# Mutating a minibinder against flagellar assembly protein H

The target is flagellar assembly protein H from Agathobacter.

Target sequence: MQLNYEFDRQLELERADAIEEGLEQGIKQGLEQGLEQGIEQGIEQGLEQGIELINQLNQILLSEGKYDELQKASKDKEYQKKLLAEYGLLNEKQGE

Starting binder: SEIAEALEEYKDASKEEAKELIDYIAENKAGEMNHKDAAAVLLFMVKKGFSREEIIDAIKKILKNEKLGMMMRFIHSSVLRNLQN

This is the structural model for those sequences.
Amino acid sequence: MQLNYEFDRQLELERADAIEEGLEQGIKQGLEQGLEQGIEQGIEQGLEQGIELINQLNQILLSEGKYDELQKASKDKEYQKKLLAEYGLLNEKQGE
Amino acid sequence: SEIAEALEEYKDASKEEAKELIDYIAENKAGEMNHKDAAAVLLFMVKKGFSREEIIDAIKKILKNEKLGMMMRFIHSSVLRNLQN
């Protein structure tokens, strides 16, 4: 009777320890995965926002008939950045 | 790329040595980054055990570099927003 109780109690303690260790590993892995996902999603979102702003610039230049500016911006990224700023597409927090 | 090769060379480096490499890249190689390099640098920091705050600090240092290209600024600013939330 008492021996069975002590065996059962020790088995419960071992199960509780294993569950706690599993939870700690799961929490640690979840925090790391969340950090990685935030980085990966941020990279994708930033790239998409940058492409969208360039597309918006191109649409403006086309609608205003500024074909020379469009062609130069496709070749000169500093000039493209200048045009983006002049049209207010870079003001504030780029995609915030 | 030179950034990818440097990260591979530092694959087994200590966190402190990795910090030195990250600072070097931020100060000297930001103008050469493409989006694969940006991913590689930041995920390397995760693998080396850098905290969210330490990664945020590295991104801010990269963003301070005047040679950083416009697309890289969109990317790093976006990651910064995600990590600060």
């Amino acid at each position: 009777m008492q021996l069975n109780y002590e065996f059962d109690r020790q088995l419960e303690l071992e199960r509780a320890d294993a569950i706690e260790e599993g939870l700690e590993q799961g929490i640690k892995q979840g925090l790391e995965q969340g950090l990685e996902q935030g980085i990966e999603q941020g990279i994708e979102q930033g790239l998409e926002q940058g492409i969208e702003l360039i597309n918006q610039l191109n649409q403006i230049l086309l609608s205003e008939g500024k074909y020379d500016e469009l062609q130069k911006a496709s070749k000169d990224k500093e000039y493209q950045k200048k045009l983006l700023a002049e049209y207010g597409l870079l003001n504030e927090k780029q995609g915030e | 790329s030179e950034i990818a090769e440097a990260l591979e060379e530092y694959k087994d480096a200590s966190k402190e040595e990795a910090k030195e490499l990250i600072d070097y890249i931020a100060e000297n190689k930001a103008g050469e980054m493409n989006h694969k390099d940006a991913a590689a640098v930041l995920l390397f920091m995760v693998k080396k055990g850098f905290s969210r705050e330490e990664i945020i600090d590295a991104i801010k240092k990269i963003l301070k570099n005047e040679k950083l290209g416009m697309m890289m600024r969109f990317i790093h600013s976006s990651v910064l927003r995600n990590l600060q939330n």

All structures and binding outcomes here are computed predictions, not laboratory measurements.

## Round 1: F50I and N82S

The binder's F50, in a loop, grazes the target's L35. Its N82, on helix 5, rests against the target's G38 and hydrogen-bonds to that residue's backbone and to Q45.

The binder with both mutations is expected to bind about as avidly as the starting design, which is retained. I50 makes no lasting contact, while S82 keeps the hold on G38 but gives up Q45. Neither lost contact appears essential.

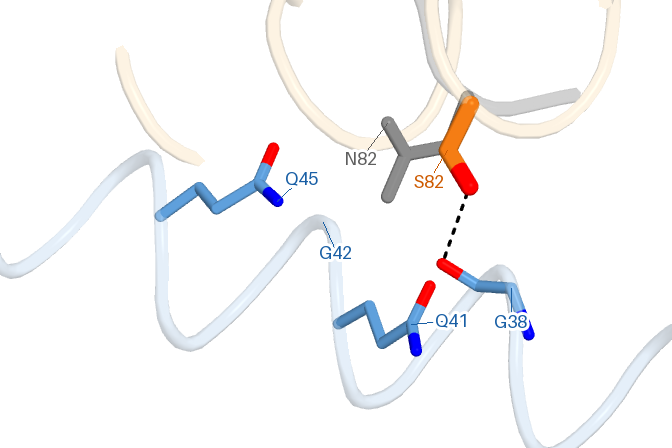
The binder's N82S beside target G38, Q41, G42 and Q45, with the old side chain gray, the new one orange and target residues blue. These views use one predicted model apiece and draw its polar contacts as dashes; the discussion ignores those that don't recur across predictions.

## Round 2: S78A

The binder's S78, on helix 5, lies against the target's G42 and hydrogen-bonds to its backbone.

With alanine here, the predicted hold is neither tighter nor looser, so serine stays. A78 has no hydroxyl to offer, but nestles against target G42 and Q45. A close fit may matter more than the hydrogen bond.

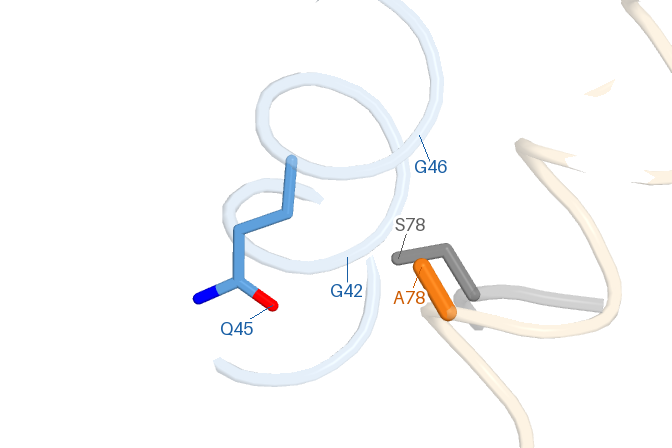
The binder's S78A with target G42, Q45 and G46.

## Round 3: L43V

On binder helix 3, L43 leans on the target's E36 and I39.

The L43V variant is predicted to show weaker binding than the starting design, and is dropped. Valine, a carbon shorter, seems unable to reach the target reliably. Binder F74 also loses target L90, and a new salt bridge from binder K47 to target E36 evidently does not compensate.

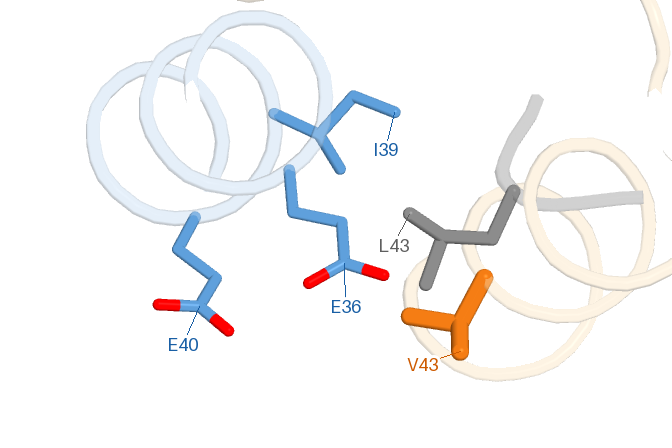
The binder's L43V with target E36, I39 and E40.

## Round 4: V46R and M71L

The binder's V46, on helix 3, touches the target's L35 and E36. Its M71, on helix 5, meets target L47 and G50.

According to the prediction, the pair makes the binder worse at holding the target, so neither is kept. L71 preserves methionine's contacts, but R46 touches only E36, and binder L43 comes away from E36 and I39. A long, charged side chain may disrupt this hydrophobic patch, although the round cannot separate the two mutations.

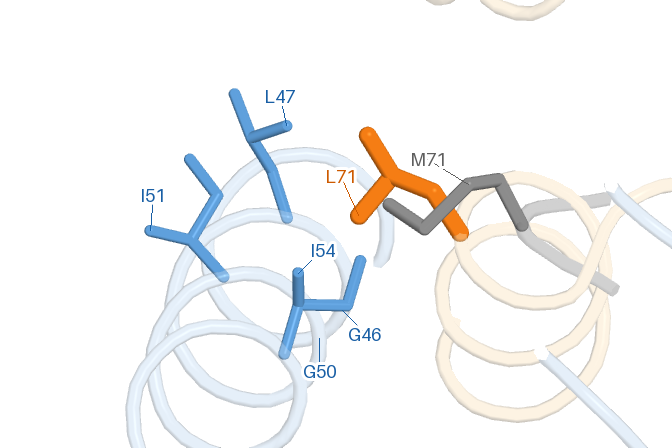
The binder's M71L with target G46, L47, G50, I51 and I54.

## Round 5: R81K

The binder's R81, on helix 5, only brushes the target's Q49.

Predicted affinity for R81K stays about the same, and arginine remains. Lysine finds no stable partner on the target. Exchanging one positive residue for another at the edge of the interface probably changes little.

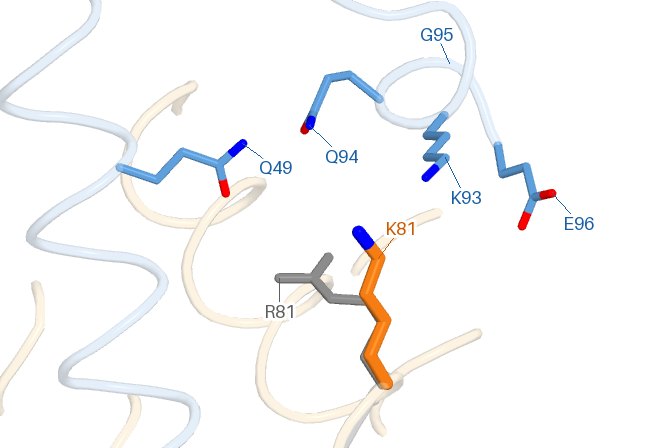
The binder's R81K with target Q49, K93, Q94, G95 and E96.

## Round 6: F74T

The ring of the binder's F74, on helix 5, spreads across the target's G46, G50, L53 and L90.

Relative to the starting design, predicted binding improves, and F74T becomes the best design so far. T74 touches target G50 and hydrogen-bonds to the backbone of G46, while binder L68 gains a backbone hydrogen bond to target K81. Glycines leave a helix's backbone exposed, and a smaller side chain may let the binder settle more comfortably against it, even with fewer contacts.

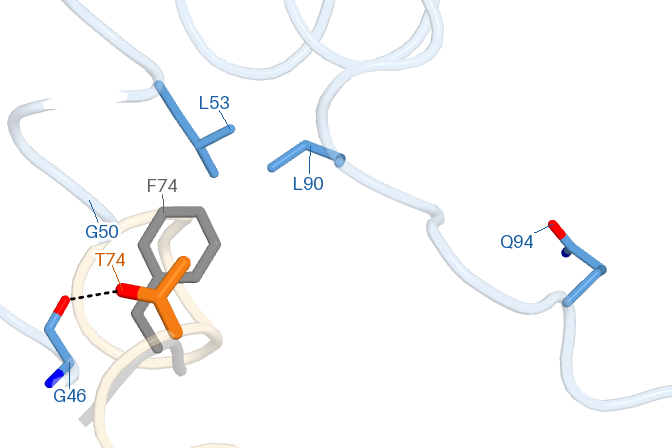
The binder's F74T with target G46, G50, L53, L90 and Q94.

## Round 7: L42I

The binder's L42, on helix 3, sits against the target's I39.

The binder with L42I is expected to bind far less avidly than the best design so far, so leucine stays. I42 still reaches I39, but binder L43 loses target E36 and I39, and binder R81 loses a hydrogen bond to target Q49. Isoleucine branches closer to the backbone than leucine and may nudge helix 3 out of place, despite being the same size.

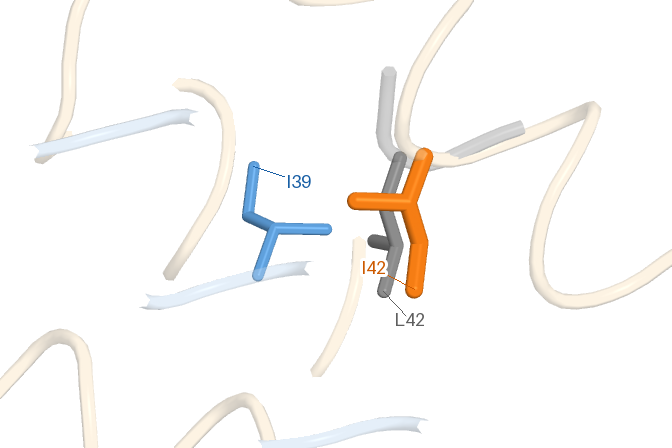
The binder's L42I with target I39.

## Round 8: M71V

The binder's M71 contacts the target's L47 and G50.

Changing it to valine leaves the modelled grip about as tight as before, and the mutation is not adopted. V71 touches the same residues. Binder T74 gains contacts with target G46 and G50, while binder M70 loses target I54. Methionine's length seems dispensable here.

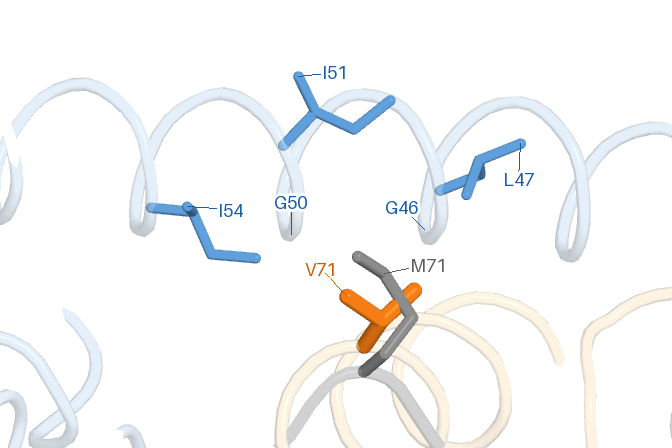
The binder's M71V with target G46, L47, G50, I51 and I54.

## Round 9: I75Y and S78L

On binder helix 5, I75 fits against the target's I43, G46 and L47, while S78 sits over target G42 and bonds to its backbone.

This variant is predicted to bind much more weakly than the best design so far, and is discarded. The binder adopts a different pose: Y75 hydrogen-bonds to target N55 and Q59 and touches N58 and L62, while L78 meets target I54, A73, S74 and Q80. The original site probably lacks room for the added bulk, though either mutation could be responsible.

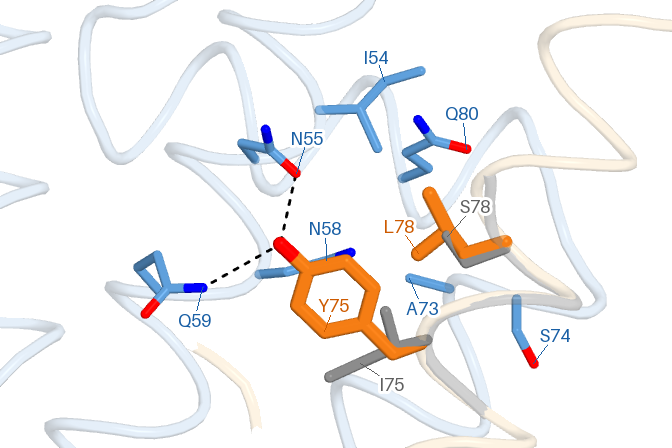
The binder's I75Y and S78L, with the old binder laid onto the new pose, near target I54, N55, N58, Q59, A73, S74 and Q80.

## Round 10: A39V

The binder's A39, on helix 3, makes only glancing contact with the target's I43.

According to the prediction, A39V makes the binder worse at holding the target, so it is set aside. V39 and binder L42 now both press on target I43, but binder L43 loses target I39. The branched side chain may act as a wedge, making a contact at its neighbor's expense.

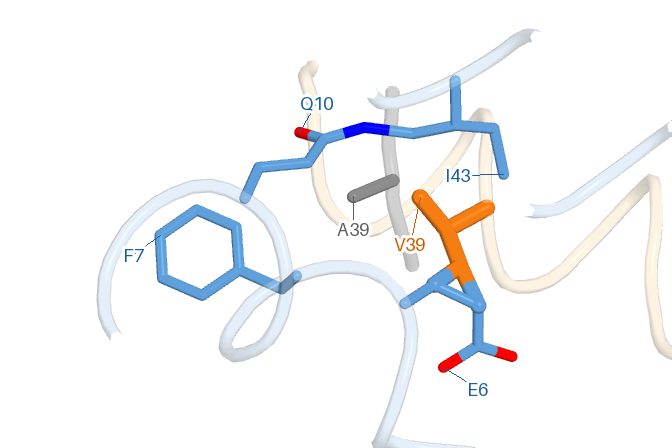
The binder's A39V with target E6, F7, Q10 and I43.

## Round 11: T74I

The binder's T74 touches the target's G50 and hydrogen-bonds to the backbone of G46.

Predicted affinity for T74I goes up, making it the best design so far. I74 lies along target G46, Q49 and G50. Threonine's hydrogen bond disappears, as does the one between binder L68 and target K81, so neither seems necessary. Both threonine and isoleucine outperform phenylalanine in the predictions, suggesting that the site suits a compact, branched side chain, with isoleucine adding useful nonpolar surface.

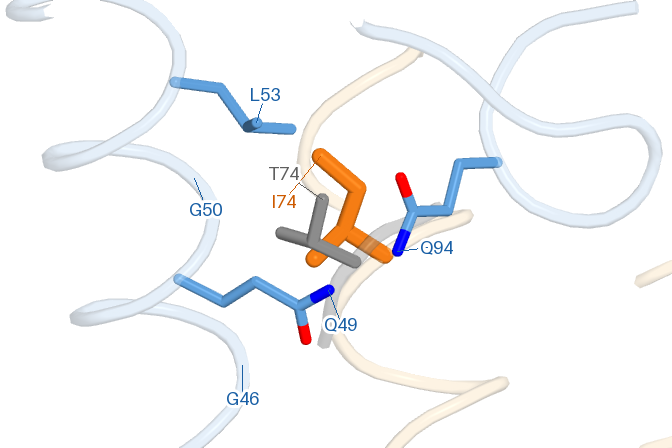
The binder's T74I with target G46, Q49, G50, L53 and Q94.

## Round 12: H35V

The binder's H35, on helix 3, rests on the target's L47.

With H35V, predicted binding is essentially unchanged, and histidine is retained. V35 only skims target I43 and L47, suggesting that the histidine's contact contributes little.

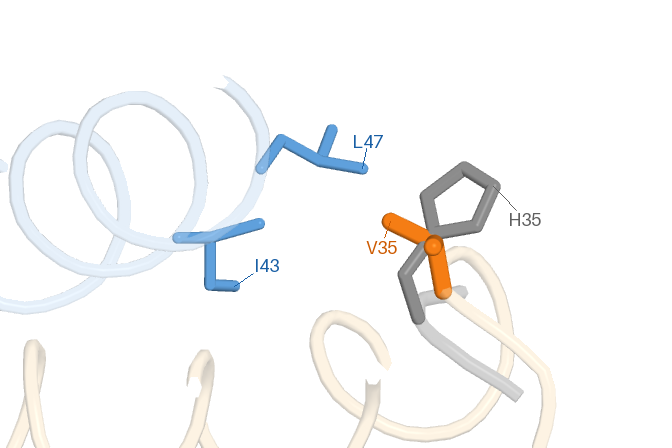
The binder's H35V with target I43 and L47.

## Round 13: R73N and S78Q

The binder's R73, on helix 5, lies near the target's K81, another positive charge. Binder S78 sits against target G42 and, in the current design, hydrogen-bonds to the backbones of G42 and G46.

The binder with both mutations is expected to bind far less avidly than the best design so far, and neither carries forward. The prediction yields no reliable pose from which to read contacts. Removing a repulsion would ordinarily help, so crowding by glutamine is a plausible cause, echoing the leucine in round 9. Neither larger residue is tested alone, however.

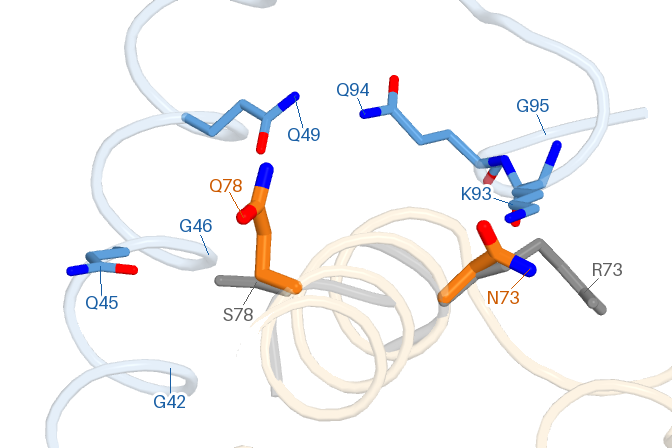
The binder's S78Q and R73N, laid onto the earlier design's pose, with target G42, Q45, G46, Q49, K93, Q94 and G95.

## Round 14: S77E and S78A

The binder's S77, on helix 5, just grazes the target's K93. Next to it, S78 bonds to the backbones of target G42 and G46.

The expected hold is neither tighter nor looser, so both serines stay. E77 hydrogen-bonds to target Q94, A78 fits against G42 and Q45, and binder I74 loses target Q49. As in round 2, position 78 seems to manage without a hydroxyl when it stays small.

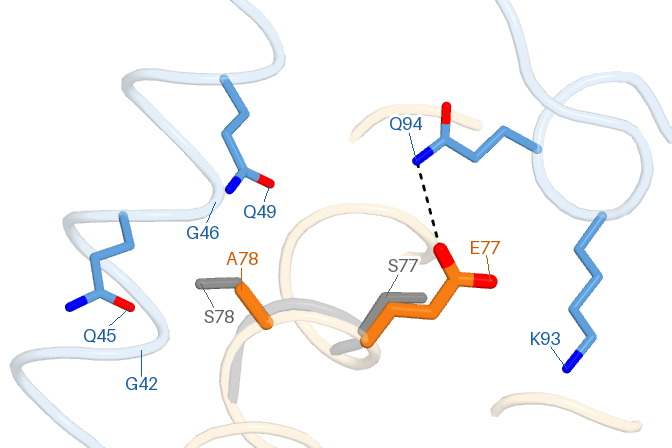
The binder's S78A and S77E with target G42, Q45, G46, Q49, K93 and Q94.

## Round 15: N82Q

The binder's N82 touches the target's G38 and hydrogen-bonds to its backbone and to Q45.

The N82Q variant is predicted to bind on par with the best design so far, and is not taken forward. Q82 keeps the bond to Q45 and stretches across target G38, Q41 and G42. It gives up the backbone bond, and binder I74 loses target Q49. Together with round 1, this suggests that the position accepts polar side chains of different lengths.

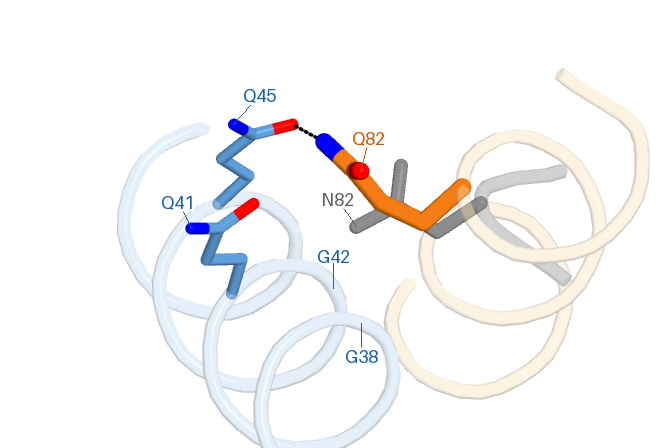
The binder's N82Q with target G38, Q41, G42 and Q45.

## Round 16: L42R

The binder's L42 makes a hydrophobic contact with the target's I39.

According to the prediction, L42R makes the binder much worse at holding the target, and leucine again stays. No dependable pose emerges, so there are no contacts to explain the result. Burying a charge against isoleucine would be costly, and given round 7, the site probably needs leucine's shape as well as its nonpolar character.

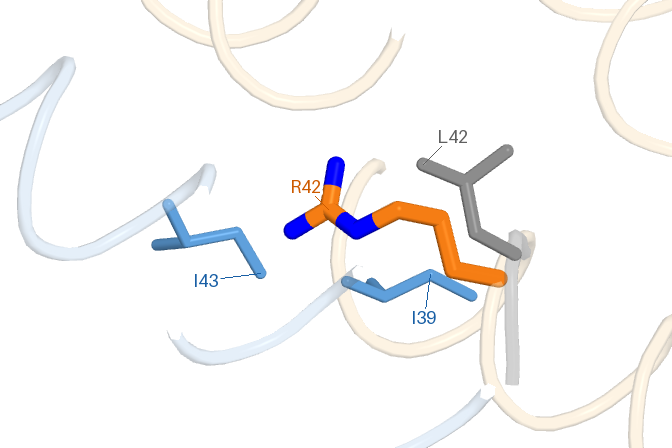
The binder's L42R with target I39 and I43.

## Round 17: A39S and M70W

The binder's A39 lightly touches the target's I43. Binder M70, on helix 5, lies against target K81, L84 and L90.

Predicted affinity goes up, and both mutations are kept. S39 still only brushes I43, whereas W70 keeps methionine's partners and adds target G50 and I54. Binder M71 loses target L47, and binder N82 loses its bond to target Q45. Tryptophan's broad ring may bridge these parts of the target, but without single mutants the gain belongs to the pair.

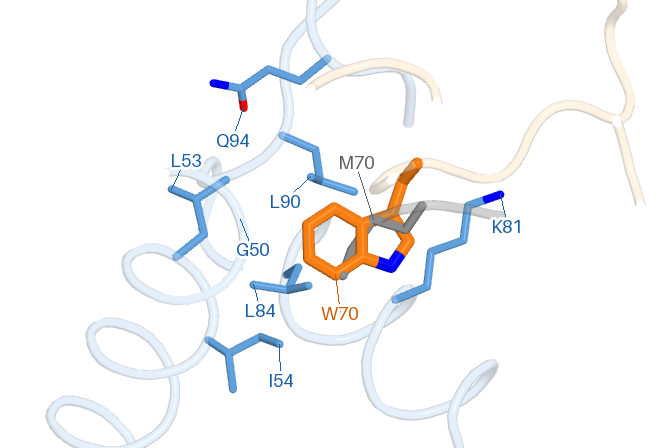
The binder's M70W with target G50, L53, I54, K81, L84, L90 and Q94.

## The final design

The best design overall carries A39S, M70W and F74I, the last reached by way of threonine. It has a confidently modelled interface and is predicted to bind far better than the starting design.

Final binder: SEIAEALEEYKDASKEEAKELIDYIAENKAGEMNHKDASAVLLFMVKKGFSREEIIDAIKKILKNEKLGWMMRIIHSSVLRNLQN

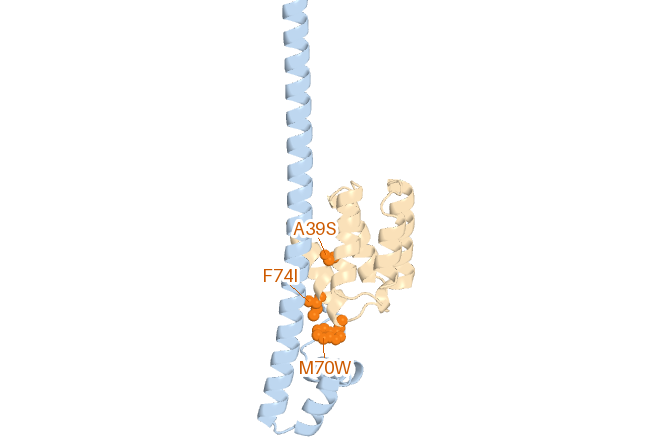
The whole final complex, with the target pale blue, the binder pale orange and side chains that differ from the start as orange spheres.

## What this target wants from a binder

The predictions favor a close fit along the target's helical stripe of G38, G42, G46 and G50 and the hydrophobic residues beside it. Binder helix 5 follows this stripe with I74, I75, S78, V79, N82 and L83. Position 74 does best with isoleucine among the residues tried, and position 78 accepts serine or alanine. Tryptophan at 70, introduced alongside serine at 39, reaches the target's I54, K81, L84 and L90.

Binder helix 3 covers target L35, E36 and I39. Here the predictions favor leucine at 42 and 43, a small residue at 39 and, less certainly, valine at 46. Binder positions 35, 71, 77, 81 and 82 appear more forgiving, and extra hydrogen bonds offer no consistent predicted benefit.

Avoid isoleucine or arginine at binder position 42, valine at 39 or 43, and probably added bulk at 75 and 78. Be especially wary of mutations that pull the binder's L43 off the target's I39, a loss that accompanies weaker predicted binding again and again.